Client: The target is acylphosphatase from Planctomycetota: MEPSKTRQHIHFAGRVQGVGFRATAASLARRHGVTGFVRNLPDGRVEAVVEGGADQVAAFLDELQRVFDRHISDTQRSRHPATGEFRTFDIRY

The starting nanobody, numbered sequentially like the target, is: QVQLVESGGGLVQAGGSLRLSCAASGITLSNYDRAWYRQDPGKQRALVARIRSSGRIKYDDSVKGRFTISRDNAKNTVHLQMNSLKPEDTAVYYCNADNFARFENYWGQGTQVTVSS

In silico complex, binder last:
Amino acid sequence: MEPSKTRQHIHFAGRVQGVGFRATAASLARRHGVTGFVRNLPDGRVEAVVEGGADQVAAFLDELQRVFDRHISDTQRSRHPATGEFRTFDIRY
Amino acid sequence: QVQLVESGGGLVQAGGSLRLSCAASGITLSNYDRAWYRQDPGKQRALVARIRSSGRIKYDDSVKGRFTISRDNAKNTVHLQMNSLKPEDTAVYYCNADNFARFENYWGQGTQVTVSS
Repeated sequence: MEPSKTRQHIHFAGRVQGVGFRATAASLARRHGVTGFVRNLPDGRVEAVVEGGADQVAAFLDELQRVFDRHISDTQRSRHPATGEFRTFDIRY
Repeated sequence: QVQLVESGGGLVQAGGSLRLSCAASGITLSNYDRAWYRQDPGKQRALVARIRSSGRIKYDDSVKGRFTISRDNAKNTVHLQMNSLKPEDTAVYYCNADNFARFENYWGQGTQVTVSS
């Protein structure tokens, strides 16, 4: 992992469960070369943690937002230094 | 250096109208979500209206039908047309630009809106 990697922790709200969100996020993560996880929360939101180079993370999130623009009503996010703890991007339950 | 500057605030009688404008310099904001927030003393800023880079719009329920947000990407501006103003609309209004994917968020200095009875 490169020293300049970033970590974003995101909660997506709206019509985001049951619409293929997590599967699409995993596919996009592979294409953009980012790691982390995505999971459904009991309150109807989707939680994502994404690590990678800043440009790769931005490209991943841009594409995810475009695909689900009509589904996402709101997002909450925070940025942190990458921990390097993820080797892949996984769907968690 | 990115700078957002609000204008158009002031004192208006209930039932009146104001048009807030926000000019941006130092960056092109066409790919940013643009929004207006309000802040009451001692409270956190609350969303009033947002227009995404896609053009999708969201309003707080209290302003639906009375306020209209619009953007002009060529002029790098966002506007809030505020009609049928009520004393409850009195607040400092802030313009905002946000790029979620790049973790970039910018605020203006705020403009006071005061609605008298």

Consultant: Every structure and binding outcome here is computed rather than measured.

Client: The first trial is S54N, in the binder's CDR2. How does it fare?

Consultant: It is inferior to the starting design by the score. Binder Ser54 hydrogen bonds to target Asp69, while the asparagine variant has no reliable pose. Asparagine can also donate a hydrogen bond, so its extra size may be the difficulty. The starting design remains the template, the best so far, on which each mutation is made.

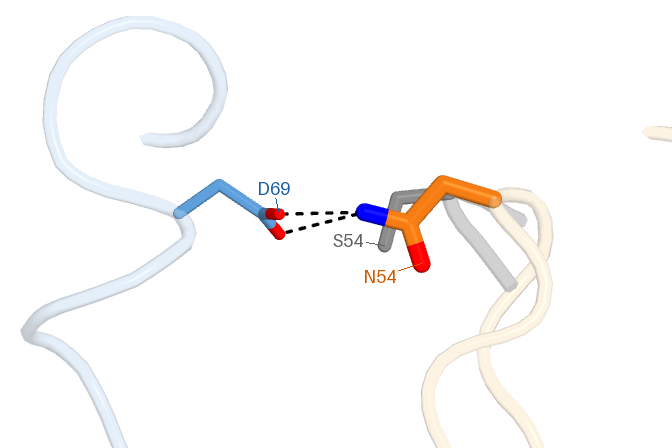
S54N beside target Asp69, with the old side chain in gray, the new one in orange and target residues in blue. These views use one predicted model apiece and draw its polar contacts as dashes; the text counts only contacts that most of the models share.

Client: What about F100W, in CDR3?

Consultant: The modelled interface deteriorates sharply. Binder Phe100 rests against target Ile10, Phe12, Leu61, Gln65, Thr75 and Arg77, a partly hydrophobic patch. With tryptophan, the binder's placement becomes uncertain, perhaps because the double ring is too bulky for this spot.

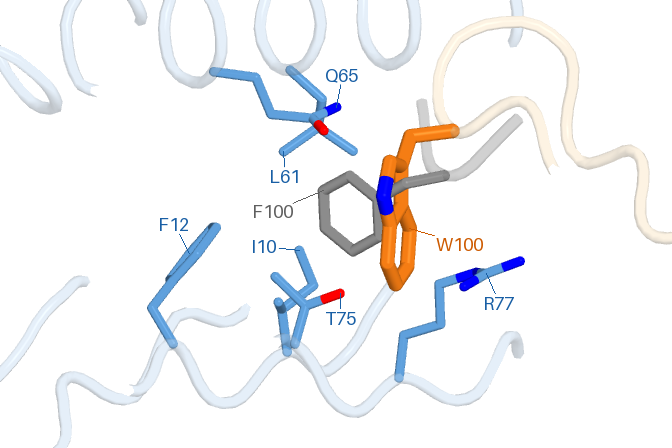
F100W laid onto the earlier design's pose, with target Ile10, Phe12, Leu61, Gln65, Thr75 and Arg77.

Client: And F100D at the same position?

Consultant: That is inferior by the score, with no dependable pose. Aspartate could in principle pair with target Arg77, but it gives up the ring's packing and brings a charge toward Ile10, Phe12 and Leu61. The patch appears to prefer a nonpolar partner.

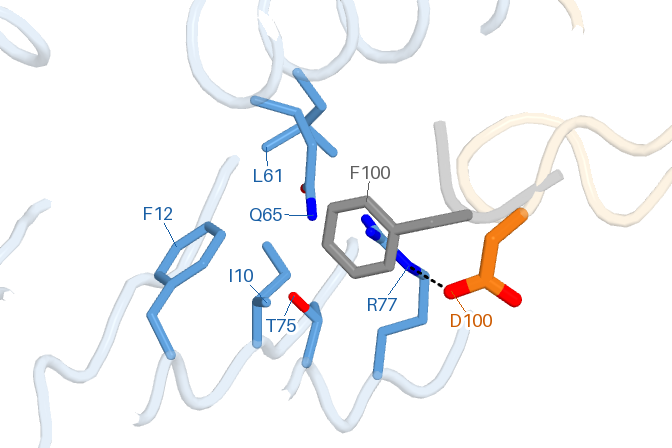
F100D with target Ile10, Phe12, Leu61, Gln65, Thr75 and Arg77.

Client: Back in CDR2, what does S54Q do?

Consultant: The modelled interface deteriorates, and the docking is again unsettled. Like asparagine, glutamine offers an amide in place of the hydroxyl that bonds to target Asp69. Polarity alone seems insufficient, and serine's short reach may matter.

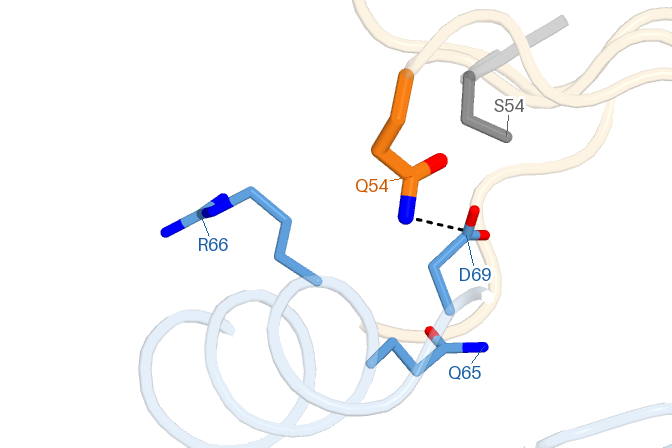
S54Q with target Gln65, Arg66 and Asp69.

Client: How does R56K, also in CDR2, compare?

Consultant: It is far inferior by the score. Binder Arg56 forms a salt bridge with target Asp69 and lies against both Asp69 and Arg70, despite sharing the latter's charge. Lysine keeps the charge but yields no trustworthy pose, suggesting that arginine's broad, flat guanidinium group contributes something more.

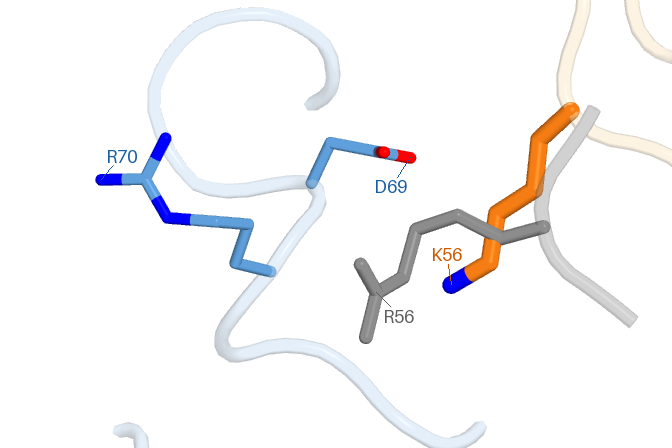
R56K with target Asp69 and Arg70.

Client: What happens with R52G, in the same loop?

Consultant: The result is about level by the score, so the template stays. Binder Arg52 makes a salt bridge with target Asp69 and hydrogen bonds to the backbone of Asp69, Ile72 and Ser73. Glycine loses all of these and only grazes target Asp62. However, the binder adopts a different pose, so the tie does not show that those bonds are dispensable in the original one.

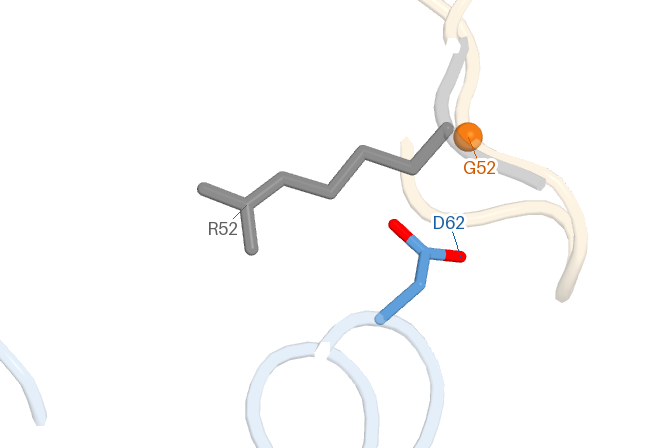
R52G with target Asp62, the old binder laid onto the new pose.

Client: What comes of F103Y, in CDR3?

Consultant: The modelled interface improves. Binder Phe103 lies along target Arg77, Ser78 and Arg79, on a strand. Tyrosine keeps that packing and also reaches target Gln8. An aromatic ring with a polar tip plausibly suits this surface of long, polar side chains. F103Y joins the template.

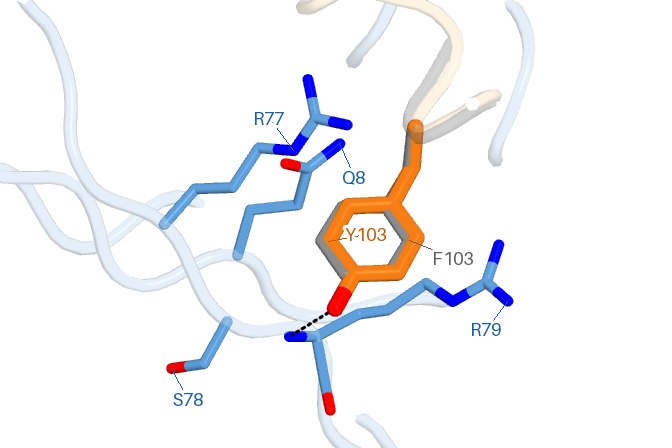
F103Y with target Gln8, Arg77, Ser78 and Arg79.

Client: With that template, how does F100I do?

Consultant: It is superior by the score and is carried forward. In this template, binder Phe100 touches target Ile10, Phe12, Leu61, Thr75 and Arg77. Isoleucine keeps Thr75 and Arg77 and picks up Gln65, but no longer reaches the hydrophobic residues. The contacts alone do not explain the gain, though a compact nonpolar side chain may let the loop settle more easily.

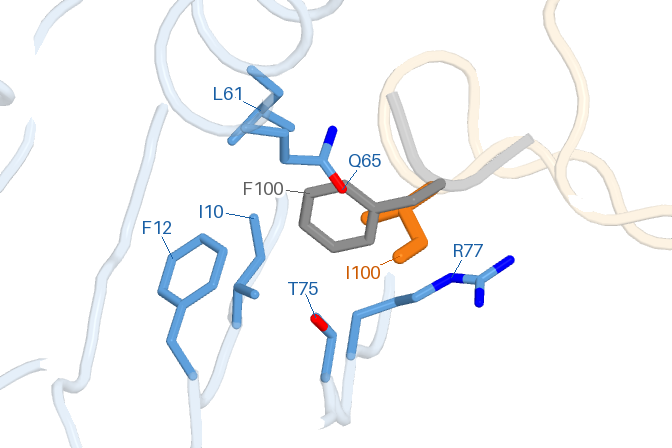
F100I with target Ile10, Phe12, Leu61, Gln65, Thr75 and Arg77.

Client: What is the effect of D98F, earlier in CDR3?

Consultant: By the score it is greatly inferior. Binder Asp98 forms a salt bridge with target Arg77, which phenylalanine cannot do, and the variant has no convincing placement. Arg77 already has binder residues 100 and 103 against it, so a countercharge probably serves it better than another ring.

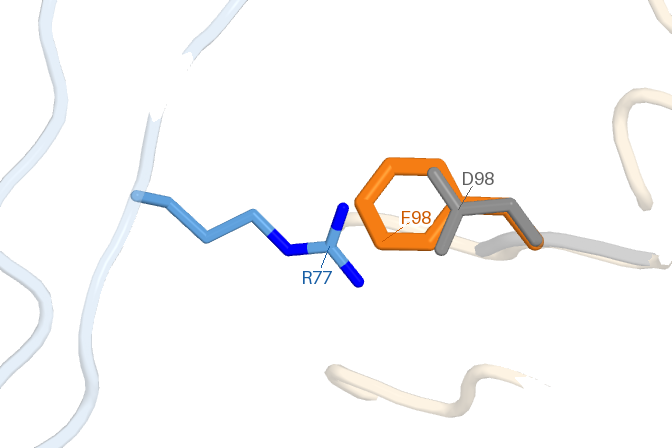
D98F laid onto the earlier design's pose, with target Arg77.

Client: And I100W?

Consultant: The modelled interface deteriorates badly. Binder Ile100 fits against target Gln65, Thr75 and Arg77, whereas tryptophan leaves the pose in doubt. It has now fared poorly in both backgrounds, which supports a size limit at this position.

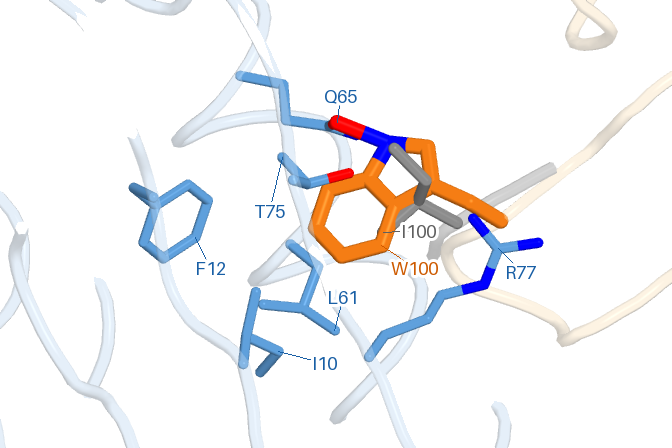
I100W with target Ile10, Phe12, Leu61, Gln65, Thr75 and Arg77.

Client: How about N105D, toward the end of CDR3?

Consultant: That variant is far inferior by the score. Binder Asn105 only brushes target Arg77, and aspartate makes no consistent contact with the target, so no new salt bridge appears. Such a small change in contacts does not account for so large a drop. The added charge might disturb the loop itself.

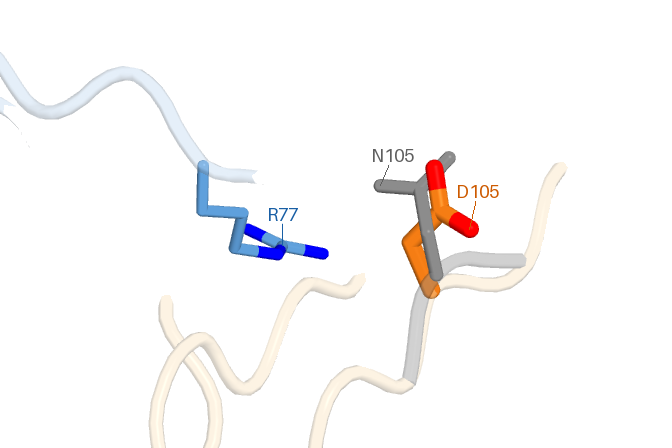
N105D with target Arg77.

Client: What does S54H give?

Consultant: A large deterioration of the modelled interface. Histidine leans on target Arg66 instead of making serine's hydrogen bond to Asp69. Elsewhere, binder Arg52 loses its hydrogen bonds to the backbone of target Asp69 and Ile72, and binder Tyr103 loses contact with target Gln8. A larger residue here seems to shift the wider interface, which would fit the asparagine and glutamine results too.

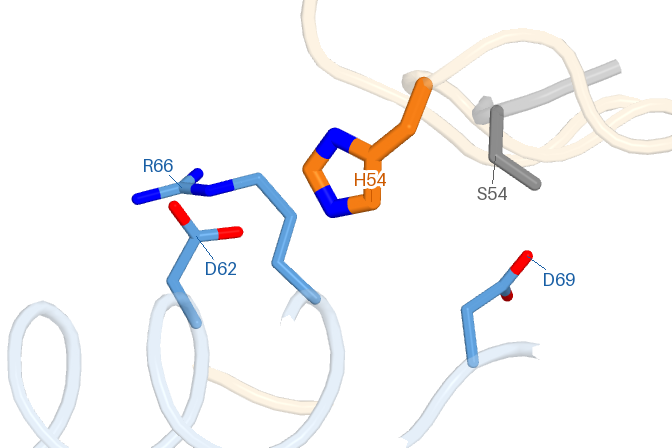
S54H with target Asp62, Arg66 and Asp69.

Client: Where does A101M, in CDR3, stand?

Consultant: It is inferior by the score, and by a wide margin. Binder Ala101 nestles against Ala58, Leu61 and Asp62 on a target helix, while its backbone hydrogen bonds to target Gln8. With methionine, no clear pose emerges. There is probably too little room for a long side chain so close to the helix.

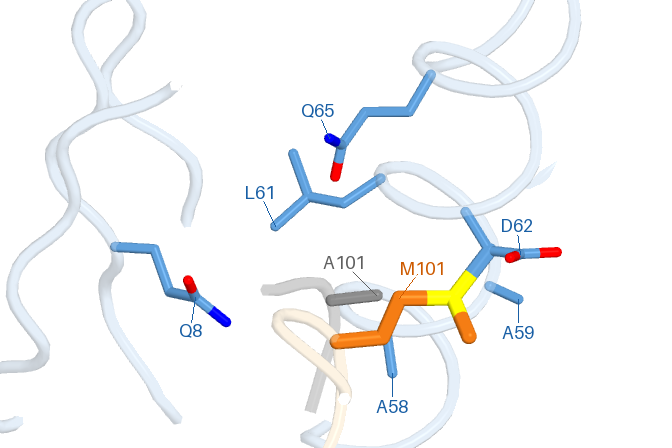
A101M with target Gln8, Ala58, Ala59, Leu61, Asp62 and Gln65.

Client: And its neighbour, with R102D?

Consultant: Here the modelled interface deteriorates steeply. Binder Arg102 makes a salt bridge with target Asp55 and touches Ala58. Aspartate reverses the charge beside an acidic part of the target, and the variant cannot be placed reliably. The lost pairing and added repulsion are likely causes.

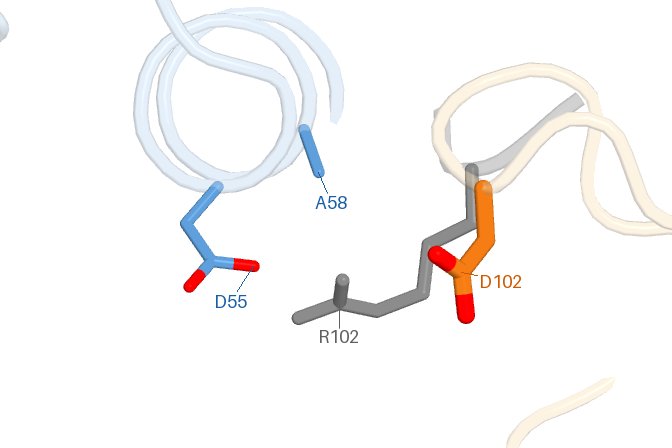
R102D laid onto the earlier design's pose, with target Asp55 and Ala58.

Client: How does R52K, in CDR2, turn out?

Consultant: The modelled interface improves, and the template takes on R52K. Lysine preserves the salt bridge to target Asp69 and the hydrogen bonds to the backbone of Asp69 and Ile72. Meanwhile, binder Arg50 gains a salt bridge with target Asp74, although binder Arg102 slips off target Ala58. The slimmer lysine may do the same local job while leaving Arg50 better positioned.

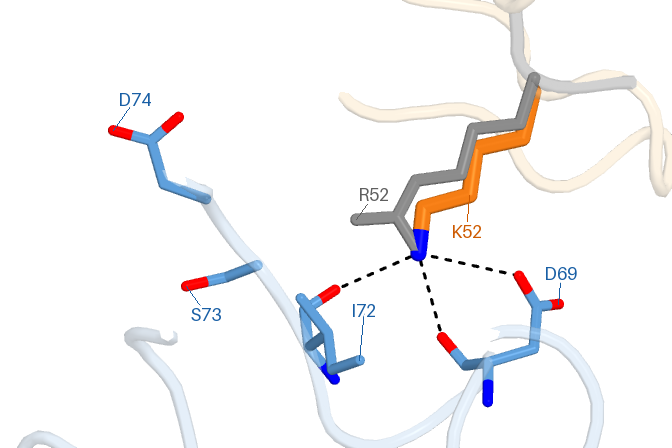
R52K with target Asp69, Ile72, Ser73 and Asp74.

Client: What follows from A101G?

Consultant: It proves much inferior by the score. Glycine makes a backbone hydrogen bond to target Gln8, but alanine's packing against Ala58, Leu61 and Asp62 is gone. Glycine may also loosen the loop. Together with the methionine result, this suggests that a methyl group is about the size the site accepts.

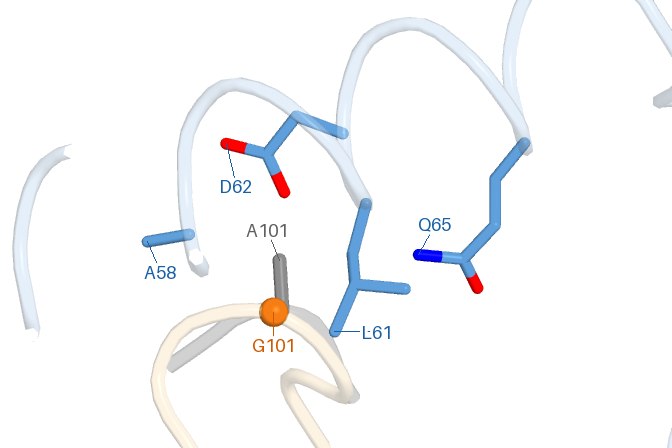
A101G with target Ala58, Leu61, Asp62 and Gln65.

Client: What does R56K do now that position 52 is lysine?

Consultant: Once more, the modelled interface deteriorates severely. Binder Arg56 still pairs with target Asp69 and lies against Arg70, and lysine again leaves the docking unresolved. The same substitution thus helps at 52 and hurts at 56, possibly because 56 relies on arginine's flat packing surface as well as its charge.

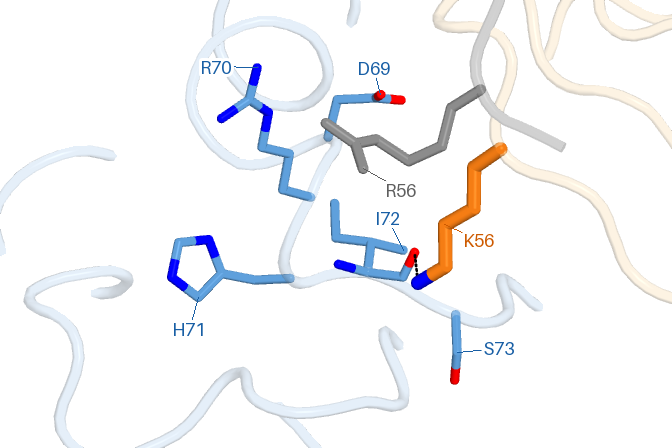
R56K with target Asp69, Arg70, His71, Ile72 and Ser73.

Client: And N99D, in CDR3?

Consultant: It is superior by the score and enters the template. Binder Asn99 makes only glancing contact with target Asp62 and Arg77. Aspartate sits near the like-charged Asp62, which by itself looks unfavorable. However, binder Arg102 regains its packing on target Ala58 and forms a salt bridge with Asp62. The benefit may therefore be indirect, with Asp99 helping to orient that arginine.

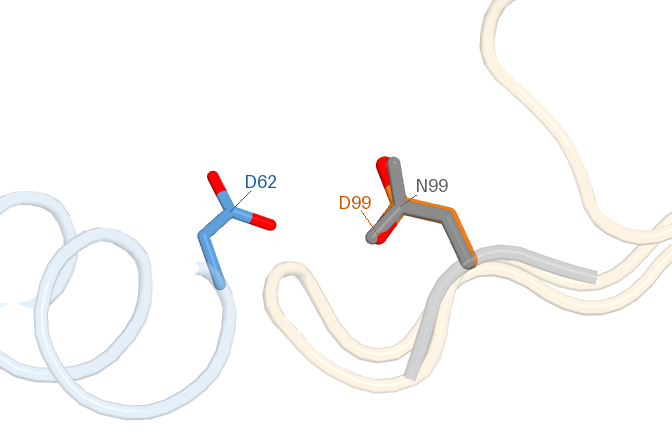
N99D with target Asp62.

Client: Which design is best overall?

Consultant: The one combining R52K, N99D, F100I and F103Y. It is far superior to the starting design by the score, and its interface is predicted with confidence.

Its sequence is: QVQLVESGGGLVQAGGSLRLSCAASGITLSNYDRAWYRQDPGKQRALVARIKSSGRIKYDDSVKGRFTISRDNAKNTVHLQMNSLKPEDTAVYYCNADDIARYENYWGQGTQVTVSS

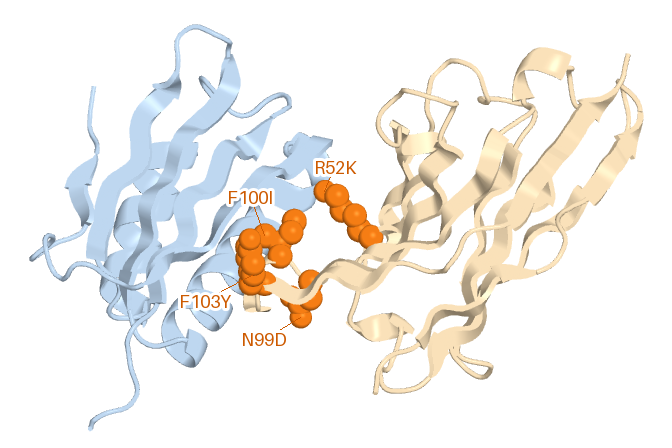
The whole final complex, with the target in pale blue, the binder in pale orange and side chains that differ from the start as orange spheres.

Client: What does this target want from a binder?

Consultant: Around target Asp69, the predictions favor positive charges and hydrogen bond donors of particular shapes in CDR2: lysine at 52, a small serine at 54 and arginine at 56. Binder Arg50 complements them by pairing with target Asp74 and bonding to the backbone of Ser73, though it is never varied.

Along the target's strand, they favor aspartate at binder position 98 to pair with Arg77, and a compact nonpolar isoleucine at 100 against Thr75, Arg77 and the helix residue Gln65. Tyrosine suits 103, where the final model has it spanning target Gln8 and Arg77 to Arg79 and hydrogen bonding to the Arg79 backbone. Against target Ala58, Leu61 and Asp62, they favor alanine at 101 and arginine at 102, with aspartate at 99 apparently in a supporting role.

They weigh against larger residues at binder position 54, lysine at 56, phenylalanine at 98, tryptophan or aspartate at 100, either methionine or glycine at 101, and aspartate at 102 or 105.